A small protein surface that mixes nonpolar side chains with charged ones poses a twofold problem: a binder has to shield the greasy groups from water while leaving the charges solvated or paired. The site studied here, on glutaredoxin from Methanobrevibacter sp., was of this kind and was mostly helical.

Target sequence: MLKLYSTECPACKMVVKVLEDNNIEFEKITDEDEVLALANRYEIDNVPFAITSDGVVLASSVDIIEFAKKETK

Starting design, an 88-residue minibinder: NLNLSDDEIIDELVMVIEEMLSRMSGKEREEMEEFFKDVMAIEDKSMRIRDLQLPLLVYDRDLALKVLNEQVGVSEEVKNMVRRFFNQ

Predicted starting complex, target first:
């Protein structure tokens, strides 16, 4: 199950919409300490970002959107 | 002009979005328009510029590229920025 690290920003809302439209199961993680810790670990500047069940880091909205579209194909 | 200001970049992206909206209809147009309003409320201009590019990718990438290439008022710098955004 994909873990989405998110706030309520417009980009985060768009990514949620895309994941839902493509029937991708995900856990939304909004805990500020956890989000900050992982962002720092992976040198990610902003939310949203995600980690797949296989451990692949999707560091940006674009990466998440492209992942969702590829999984549907 | 070697570099555009954040405001100039925003104005050019808005031109592209408004032209896309004029060619769209139905629920997708309504959703894109609502997202556009949300992004325009972002105070941080760097974040606003980033997020203005999302609806171009999500709603109709082919239309976005067509509009981007057709618009006289969109600089080559902004065109290349959007192309790079699509290919991250």
């Amino acid at each position: 199950m994909l873990k989405l690290y998110s706030t309520e920003c417009p980009a985060c809302k768009m990514v949620v919409k895309v994941l839902e439209d493509n029937n991708i199961e995900f856990e939304k993680i909004t805990d500020e300490d956890e989000v900050l810790a992982l962002a720092n670990r992976y040198e990610i500047d902003n939310v949203p970002f995600a980690i797949t069940s296989d451990g692949v880091v999707l560091a940006s909205s674009v990466d998440i959107i492209e992942f969702a579209k590829k999984e549907t194909k | 002009n070697l570099n555009l200001s954040d405001d100039e970049i925003i104005d050019e992206l808005v031109m592209v979005i408004e032209e896309m909206l004029s060619r769209m209809s139905g629920k997708e147009r309504e959703e894109m328009e609502e997202f556009f309003k949300d992004v325009m409320a972002i105070e941080d201009k760097s974040m606003r510029i980033r997020d203005l590019q999302l609806p171009l990718l999500v709603y109709d990438r082919d239309l976005a590229l067509k509009v981007l290439n057709e618009q006289v008022g969109v600089s080559e710098e902004v065109k290349n920025m959007v192309r790079r955004f699509f290919n991250q």

All structures, and the binding outcomes drawn from them, were computed rather than measured.

## Step 1: Glu31Lys and Phe86Arg

Binder Glu31, in helix 2, formed a salt bridge with target Lys17, while Phe86, in helix 5, had no persistent partner. With both replacements in place, the binder was predicted to underperform the starting design, which remained the current lead. Lys31 only grazed target Lys17, Arg86 found no partner, and binder Tyr59 lost its contact with that lysine. Turning an attraction into a repulsion was a plausible cause, though it was not tested alone.

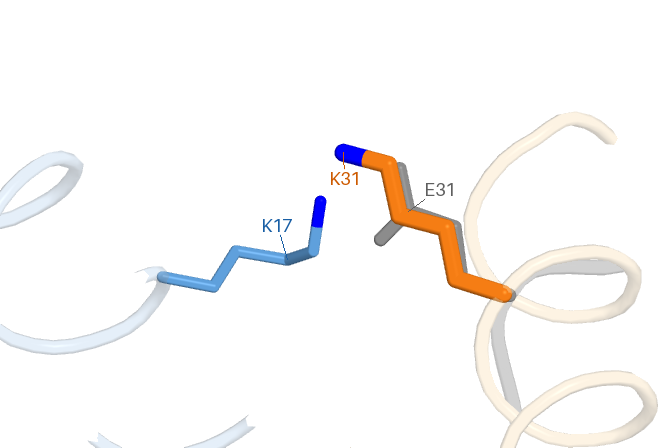
Glu31Lys beside target Lys17, with the old side chain in gray, the new one in orange and target residues in blue. Throughout, dashed lines are the polar contacts of just the one model drawn; the text follows the consensus of the predictions, so the two can differ.

## Step 2: Phe35Ser and Pro55Leu

Binder Phe35, in helix 2, lay against target Pro10 and Met14, and Pro55, in helix 3, brushed the same methionine. The binder bearing both replacements outperformed the current lead in the prediction and took its place. Ser35 hardly reached the target, but binder Leu55 and Leu54 now both pressed on target Met14. Removing a bulky ring and a proline, which cannot donate a helical hydrogen bond, may have let helix 3 settle better.

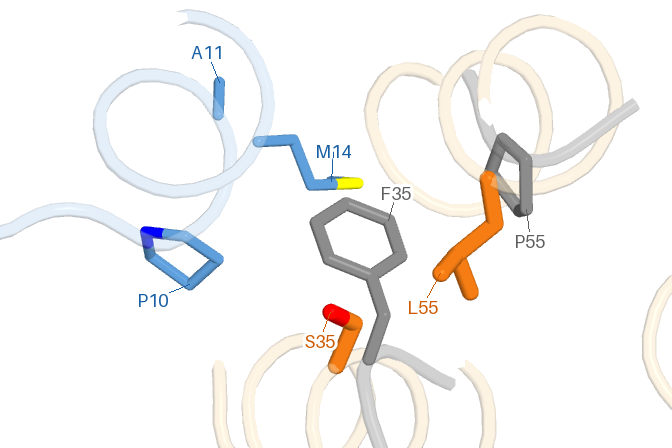
Phe35Ser and Pro55Leu with target Pro10, Ala11 and Met14.

## Step 3: Met47His and Leu54Trp

In binder helix 3, Met47 rested on target Asn46, and Leu54 sat among target Ala11, Met14 and Ser61. With these replacements engineered in, the target was expected to find the binder a far looser partner. No reliable bound arrangement emerged, so new contacts could not be assigned. Tryptophan may have been too large for the leucine's space, although the histidine could also have contributed.

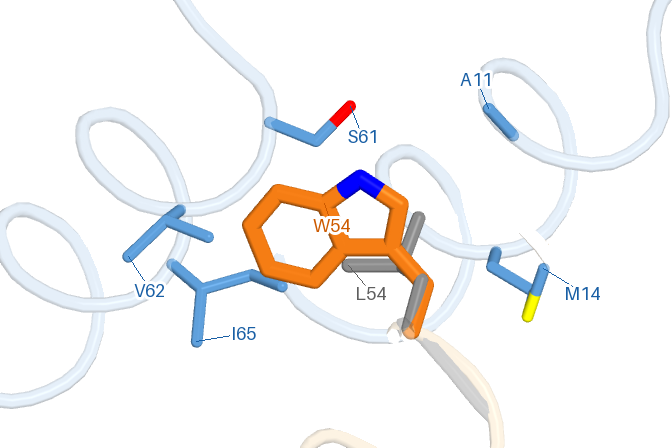
Leu54Trp laid onto the earlier design's pose, near target Ala11, Met14, Ser61, Val62 and Ile65.

## Step 4: Ile42Leu and Arg50Phe

Binder Ile42, in a loop, touched target Pro10, and Arg50, in helix 3, touched target Asn46. The variant's modelled binding roughly paralleled that of the current lead, and neither replacement was kept. Leu42 stayed on target Pro10, while Phe50 only skimmed target Ser61. Packing gained in some places and lost in others may have cancelled out.

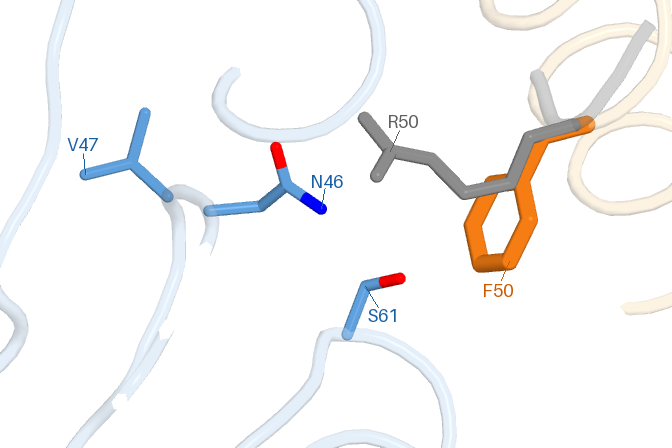
Arg50Phe with target Asn46, Val47 and Ser61.

## Step 5: Ile42Val and Leu55Ala

Binder Ile42 lay on target Pro10, and binder Leu55 on target Met14. For predicted binding, shortening both was beneficial, and this variant became the current lead. Val42 still reached target Pro10, Ala55 made only faint contact with target Met14, and binder Asp51 eased off target Ala11. These contacts did not explain the gain, though alanine's preference for helices or reduced crowding might have played a part.

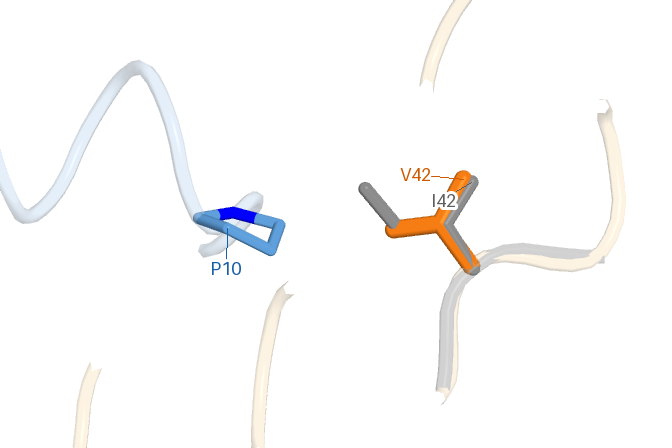
Ile42Val beside target Pro10.

## Step 6: Leu54Val and Phe86Asp

Binder Leu54 touched target Ala11, Met14 and Ser61, while Phe86 grazed target Glu66. The pair probably impaired binding severely. Val54 kept target Met14 and reached Ile65 but left Ala11 and Ser61, and binder Leu57 came off target Val62. Asp86 gained a salt bridge and a backbone hydrogen bond with target Lys69, which apparently could not make up for the disturbed packing.

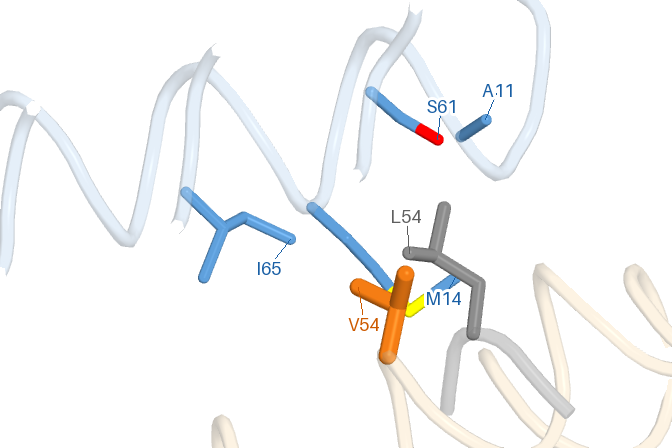
Leu54Val with target Ala11, Met14, Ser61 and Ile65.

## Step 7: Leu54Ser and Phe86Gln

Polar side chains replaced binder Leu54, which spanned target Ala11, Met14 and Ser61, and binder Phe86, which just reached target Glu66. With these in place, the binder was computed to fall far below the current lead. Ser54 touched target Met14 and hydrogen-bonded to Ser61, and Gln86 remained marginal. One hydrogen bond was likely a poor exchange for leucine's buried nonpolar surface.

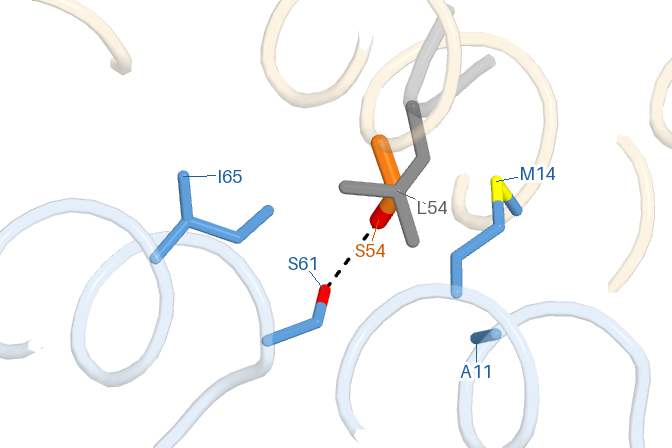
Leu54Ser with target Ala11, Met14, Ser61 and Ile65.

## Step 8: Met47Gln and Leu54Met

Binder Met47 leaned on target Asn46, and Leu54 on target Ala11, Met14 and Ser61. The binder bearing both replacements greatly underperformed the current lead in the model. Gln47 hydrogen-bonded to target Asn46, Met54 traded target Ala11 for Ile65, and binder Val58 lost target Met14. A flexible, unbranched chain may have filled the leucine's space poorly, but the effects of the two replacements could not be separated.

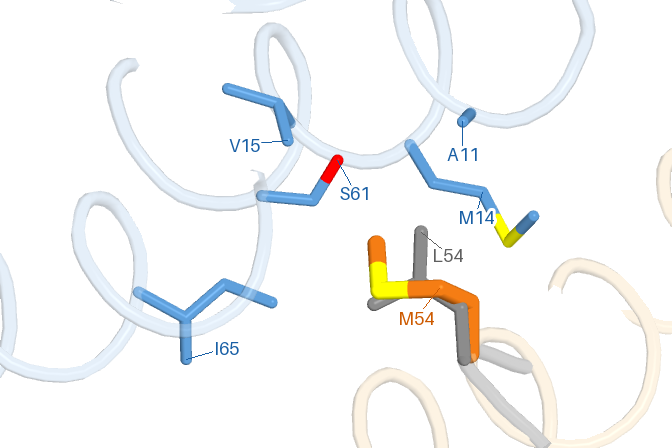
Leu54Met with target Ala11, Met14, Val15, Ser61 and Ile65.

## Step 9: Leu54Phe and Phe85Leu

Binder Leu54 nestled against target Ala11, Met14 and Ser61, and Phe85, in helix 5, covered target Val62. With the two side chains swapped, the target was predicted to find a much looser partner. Phe54 added target Val15 and Ile65 but lost Ala11. Target Val62 was left with a glancing touch from Leu85 and no packing from binder Leu57. A poorly fitting ring and an uncovered valine were both plausible costs.

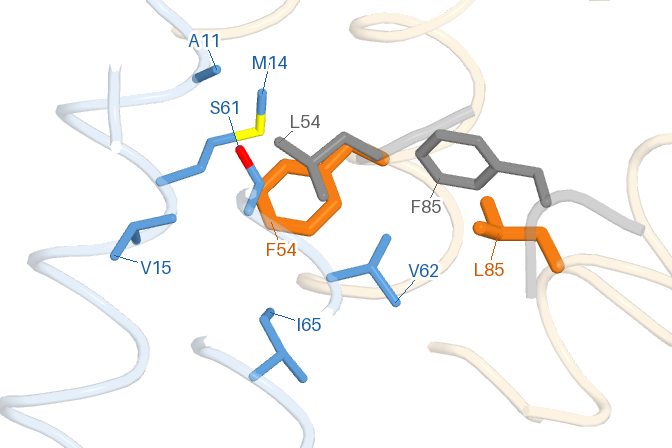
Leu54Phe and Phe85Leu with target Ala11, Met14, Val15, Ser61, Val62 and Ile65.

## Step 10: Asp51Leu and Phe85His

Binder Asp51, in helix 3, lightly touched target Pro10, Ala11 and Met14, while Phe85 lay on target Val62. The variant's computed binding fell far short of the current lead's. Leu51 settled onto target Pro10 and Ala11, and His85 stayed on target Val62, but binder Val42, Met47 and Gln88 lost their packing on the target. The leucine may have displaced its neighbors, or the more polar histidine may have suited the valine poorly.

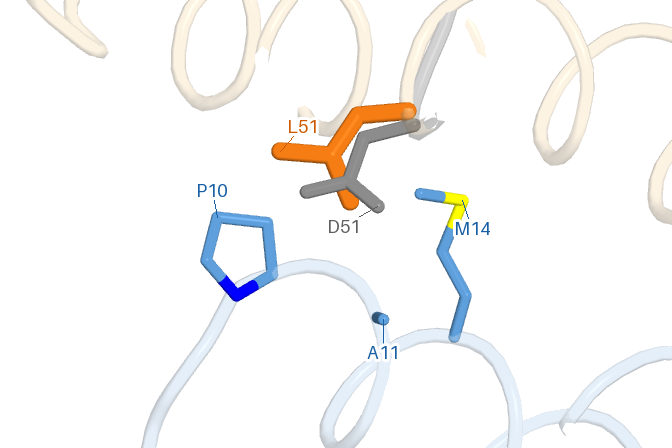
Asp51Leu with target Pro10, Ala11 and Met14.

## Step 11: Leu54Thr and Tyr59Asn

Binder Leu54 met target Ala11, Met14 and Ser61, and Tyr59, further along helix 3, lay across target Met14 and Lys17. For predicted binding, the pair was very harmful. Thr54 retained only target Met14, and Asn59 made no lasting contact. Both smaller, polar residues probably left nonpolar surface uncovered, even though binder Leu57 and Val58 picked up target Ile65.

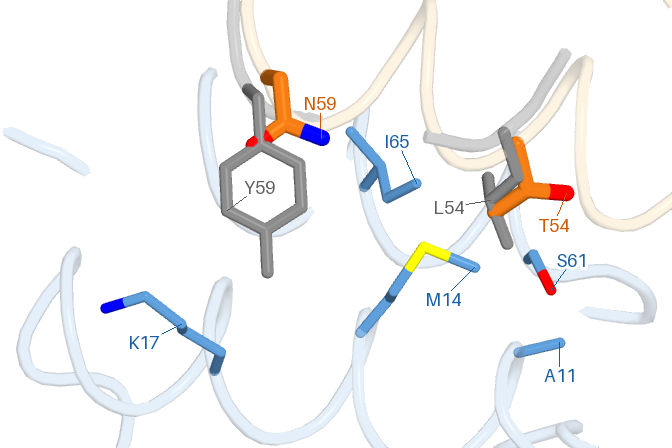
Leu54Thr and Tyr59Asn with target Ala11, Met14, Lys17, Ser61 and Ile65.

## Step 12: Ser35Phe and Gln88Leu

In the current lead, binder Ser35 rested on target Met14, and the terminal Gln88 on target Val62. Together the replacements probably weakened binding a great deal. The restored Phe35 covered target Pro10 and Met14, while Leu88 disengaged. Binder Leu54 lost target Met14, and binder Asp38 lost its salt bridge to target Lys13. As in step 2, the ring seemed to compete with Leu54 for the methionine, although neither step isolated it.

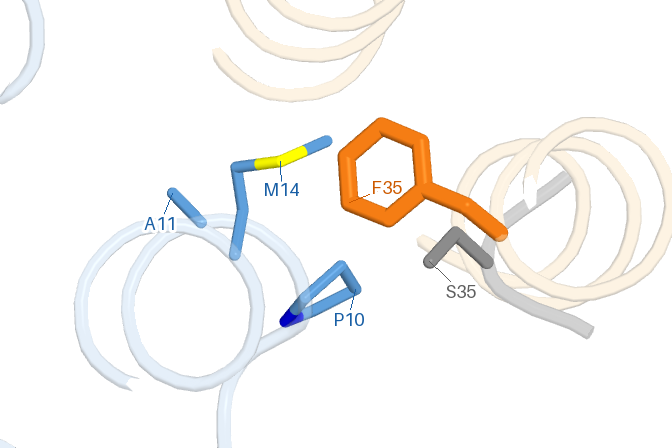
Ser35Phe with target Pro10, Ala11 and Met14.

## Step 13: Glu31Leu and Phe86Glu

Binder Glu31 paired with target Lys17, and Phe86 brushed target Glu66. With both replacements in place, the binder was expected to underperform the current lead. Leu31 lay against target Lys17 without balancing its charge, and Glu86 scarcely reached target Val62. Like charges also drew close, binder Glu28 to target Asp21 and binder Arg61 to target Lys69. Taken with step 1, this suggested that the salt bridge mattered, though binder position 86 changed both times.

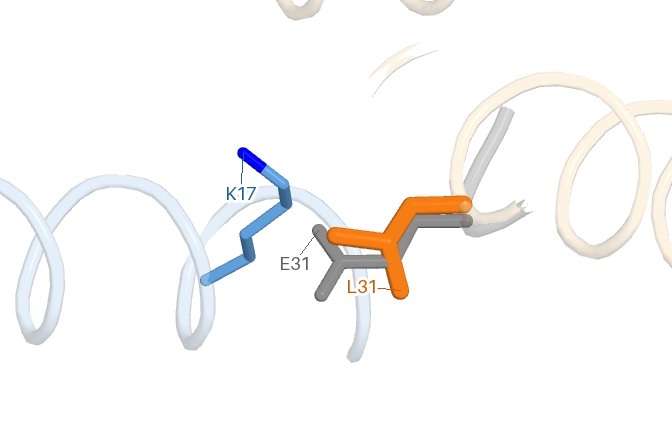
Glu31Leu beside target Lys17.

## Step 14: Ser35Asp and Leu54Ile

Binder Ser35 and Leu54 shared target Met14, with the leucine also touching target Ala11 and Ser61. The binder bearing both replacements underperformed the current lead in the prediction. Asp35 and Ile54 both kept the methionine, but Ile54 lost target Ala11, and binder Val58 lost target Met14 and Lys17. Branching closer to the backbone may have shifted helix 3, and a charge beside the methionine may have added a cost.

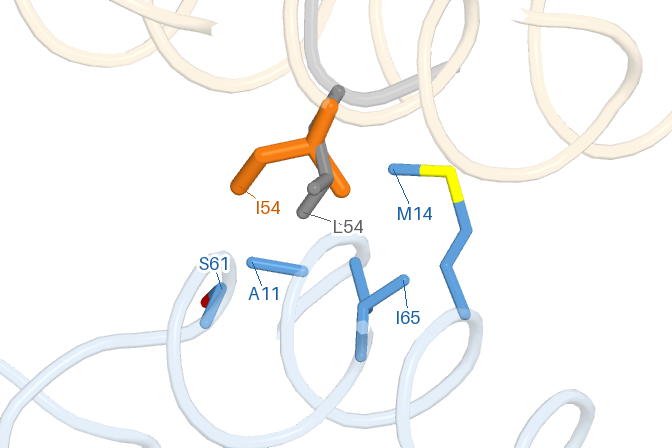
Leu54Ile with target Ala11, Met14, Ser61 and Ile65.

## Step 15: Leu54Phe and Gln88Glu

Binder Leu54 bridged target Ala11, Met14 and Ser61, and Gln88 touched target Val62. Given these replacements, the target was expected to find the binder a far looser partner. Phe54 kept all of the leucine's partners and added target Val15 and Ile65, while Glu88 disengaged and binder Met47 left target Asn46. Phenylalanine had now accompanied a large predicted loss both with and without the target Ala11 contact, suggesting that shape mattered more than any single contact.

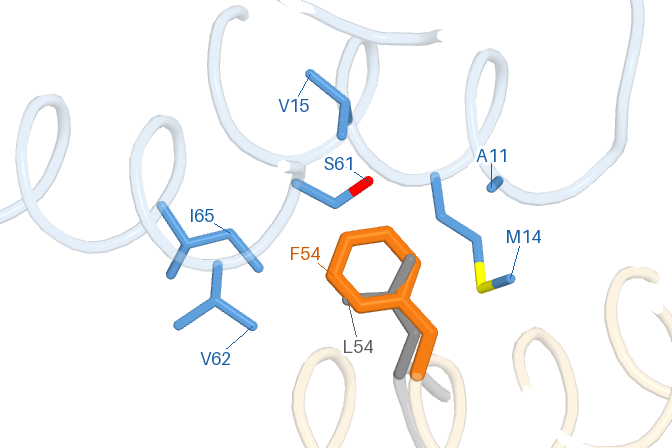
Leu54Phe with target Ala11, Met14, Val15, Ser61, Val62 and Ile65.

## Step 16: Met47Ala and Leu57Asn

Along binder helix 3, Met47 touched target Asn46, and Leu57 touched target Val62. For modelled binding, these replacements were strongly harmful. Ala47 had no stable partner, Asn57 merely grazed target Lys69, and binder Val58 lost target Met14. Removing nonpolar support at two points on the helix was the likely reason.

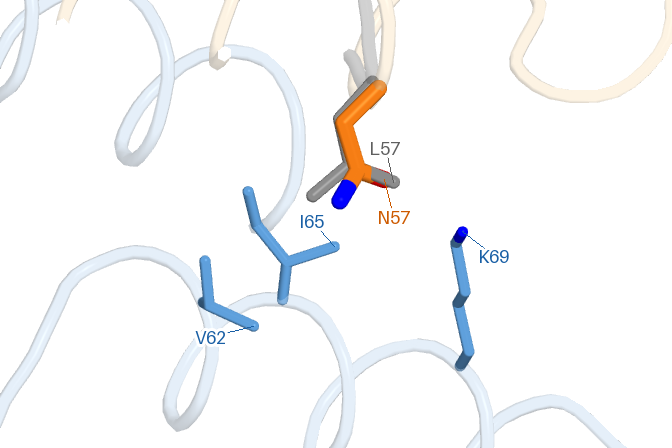
Leu57Asn with target Val62, Ile65 and Lys69.

## Step 17: Leu57Met and Tyr59Arg

Binder Leu57 lay on target Val62, and Tyr59 on target Met14 and Lys17. The pair probably impaired binding. Met57 preserved the valine contact, but Arg59 only skimmed target Lys17, which also lost its packing with binder Val58. A positive side chain was presumably a poor substitute for an aromatic ring beside a lysine.

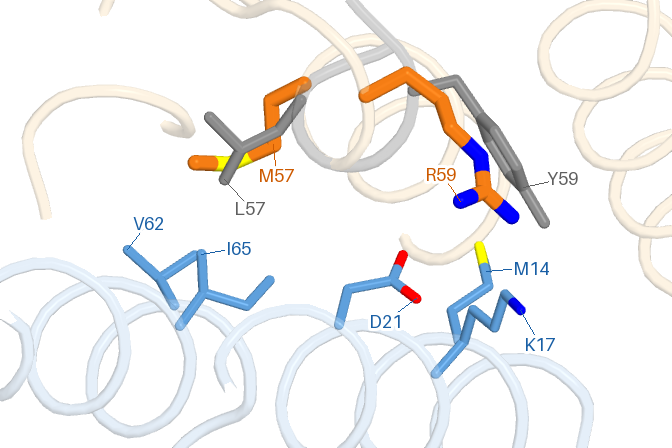
Leu57Met and Tyr59Arg with target Met14, Lys17, Asp21, Val62 and Ile65.

## Step 18: Leu54Ile and Tyr59Gln

Binder Leu54 contacted target Ala11, Met14 and Ser61, and Tyr59 covered target Met14 and Lys17. The variant's predicted binding trailed that of the current lead. Ile54 again lost target Ala11, and Gln59 found no lasting partner. Binder Val58 moved from target Met14 and Lys17 to Ile65, as in step 14, so that shift likely came from the shared isoleucine. Losing the tyrosine may also have contributed to the outcome.

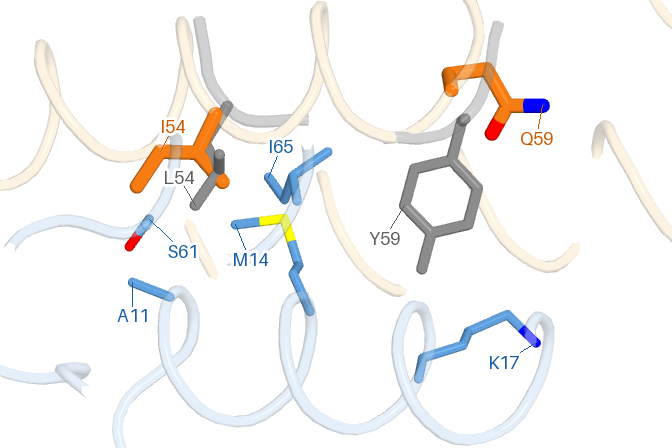
Leu54Ile and Tyr59Gln with target Ala11, Met14, Lys17, Ser61 and Ile65.

## The resulting design

The best design overall came from step 5 and carried Phe35Ser, Ile42Val and Pro55Ala, the last by way of leucine. It was predicted to bind far better than the starting design, and its interface was modelled with confidence.

Final sequence: NLNLSDDEIIDELVMVIEEMLSRMSGKEREEMEESFKDVMAVEDKSMRIRDLQLALLVYDRDLALKVLNEQVGVSEEVKNMVRRFFNQ

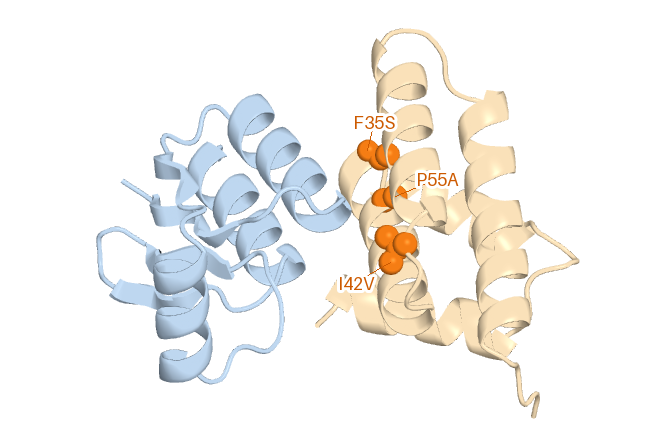
The whole final complex, with the target in pale blue, the binder in pale orange and side chains that differ from the start as orange spheres.

The predictions favored a closely fitted nonpolar face on binder helix 3. Leu54 sat among target Ala11, Met14 and Ser61, with Met47 on target Asn46, Leu57 on target Val62, Val58 on target Met14, Lys17 and Val18, and Tyr59 across target Met14 and Lys17. Binder Phe85 and Gln88 helped cover target Val62, and binder Val39 and Val42 covered target Pro10. Around this core, the favored design had small residues at binder positions 35 and 55, and acidic Glu31 and Asp38 facing target Lys17 and Lys13, respectively.

Every variant that replaced binder Leu54 was predicted to bind worse, with the isoleucine variants losing least. The predictions also argued against a bulky ring at binder position 35, loss of the acid at 31, small or polar residues at 47 and 57, and loss of the rings of Tyr59 and Phe85. Because replacements always came in pairs, these preferences remained inferences. Overall, the models favored side chains of the right shape around target Met14 and Val62 over added bulk or new polar bonds gained at the expense of that packing.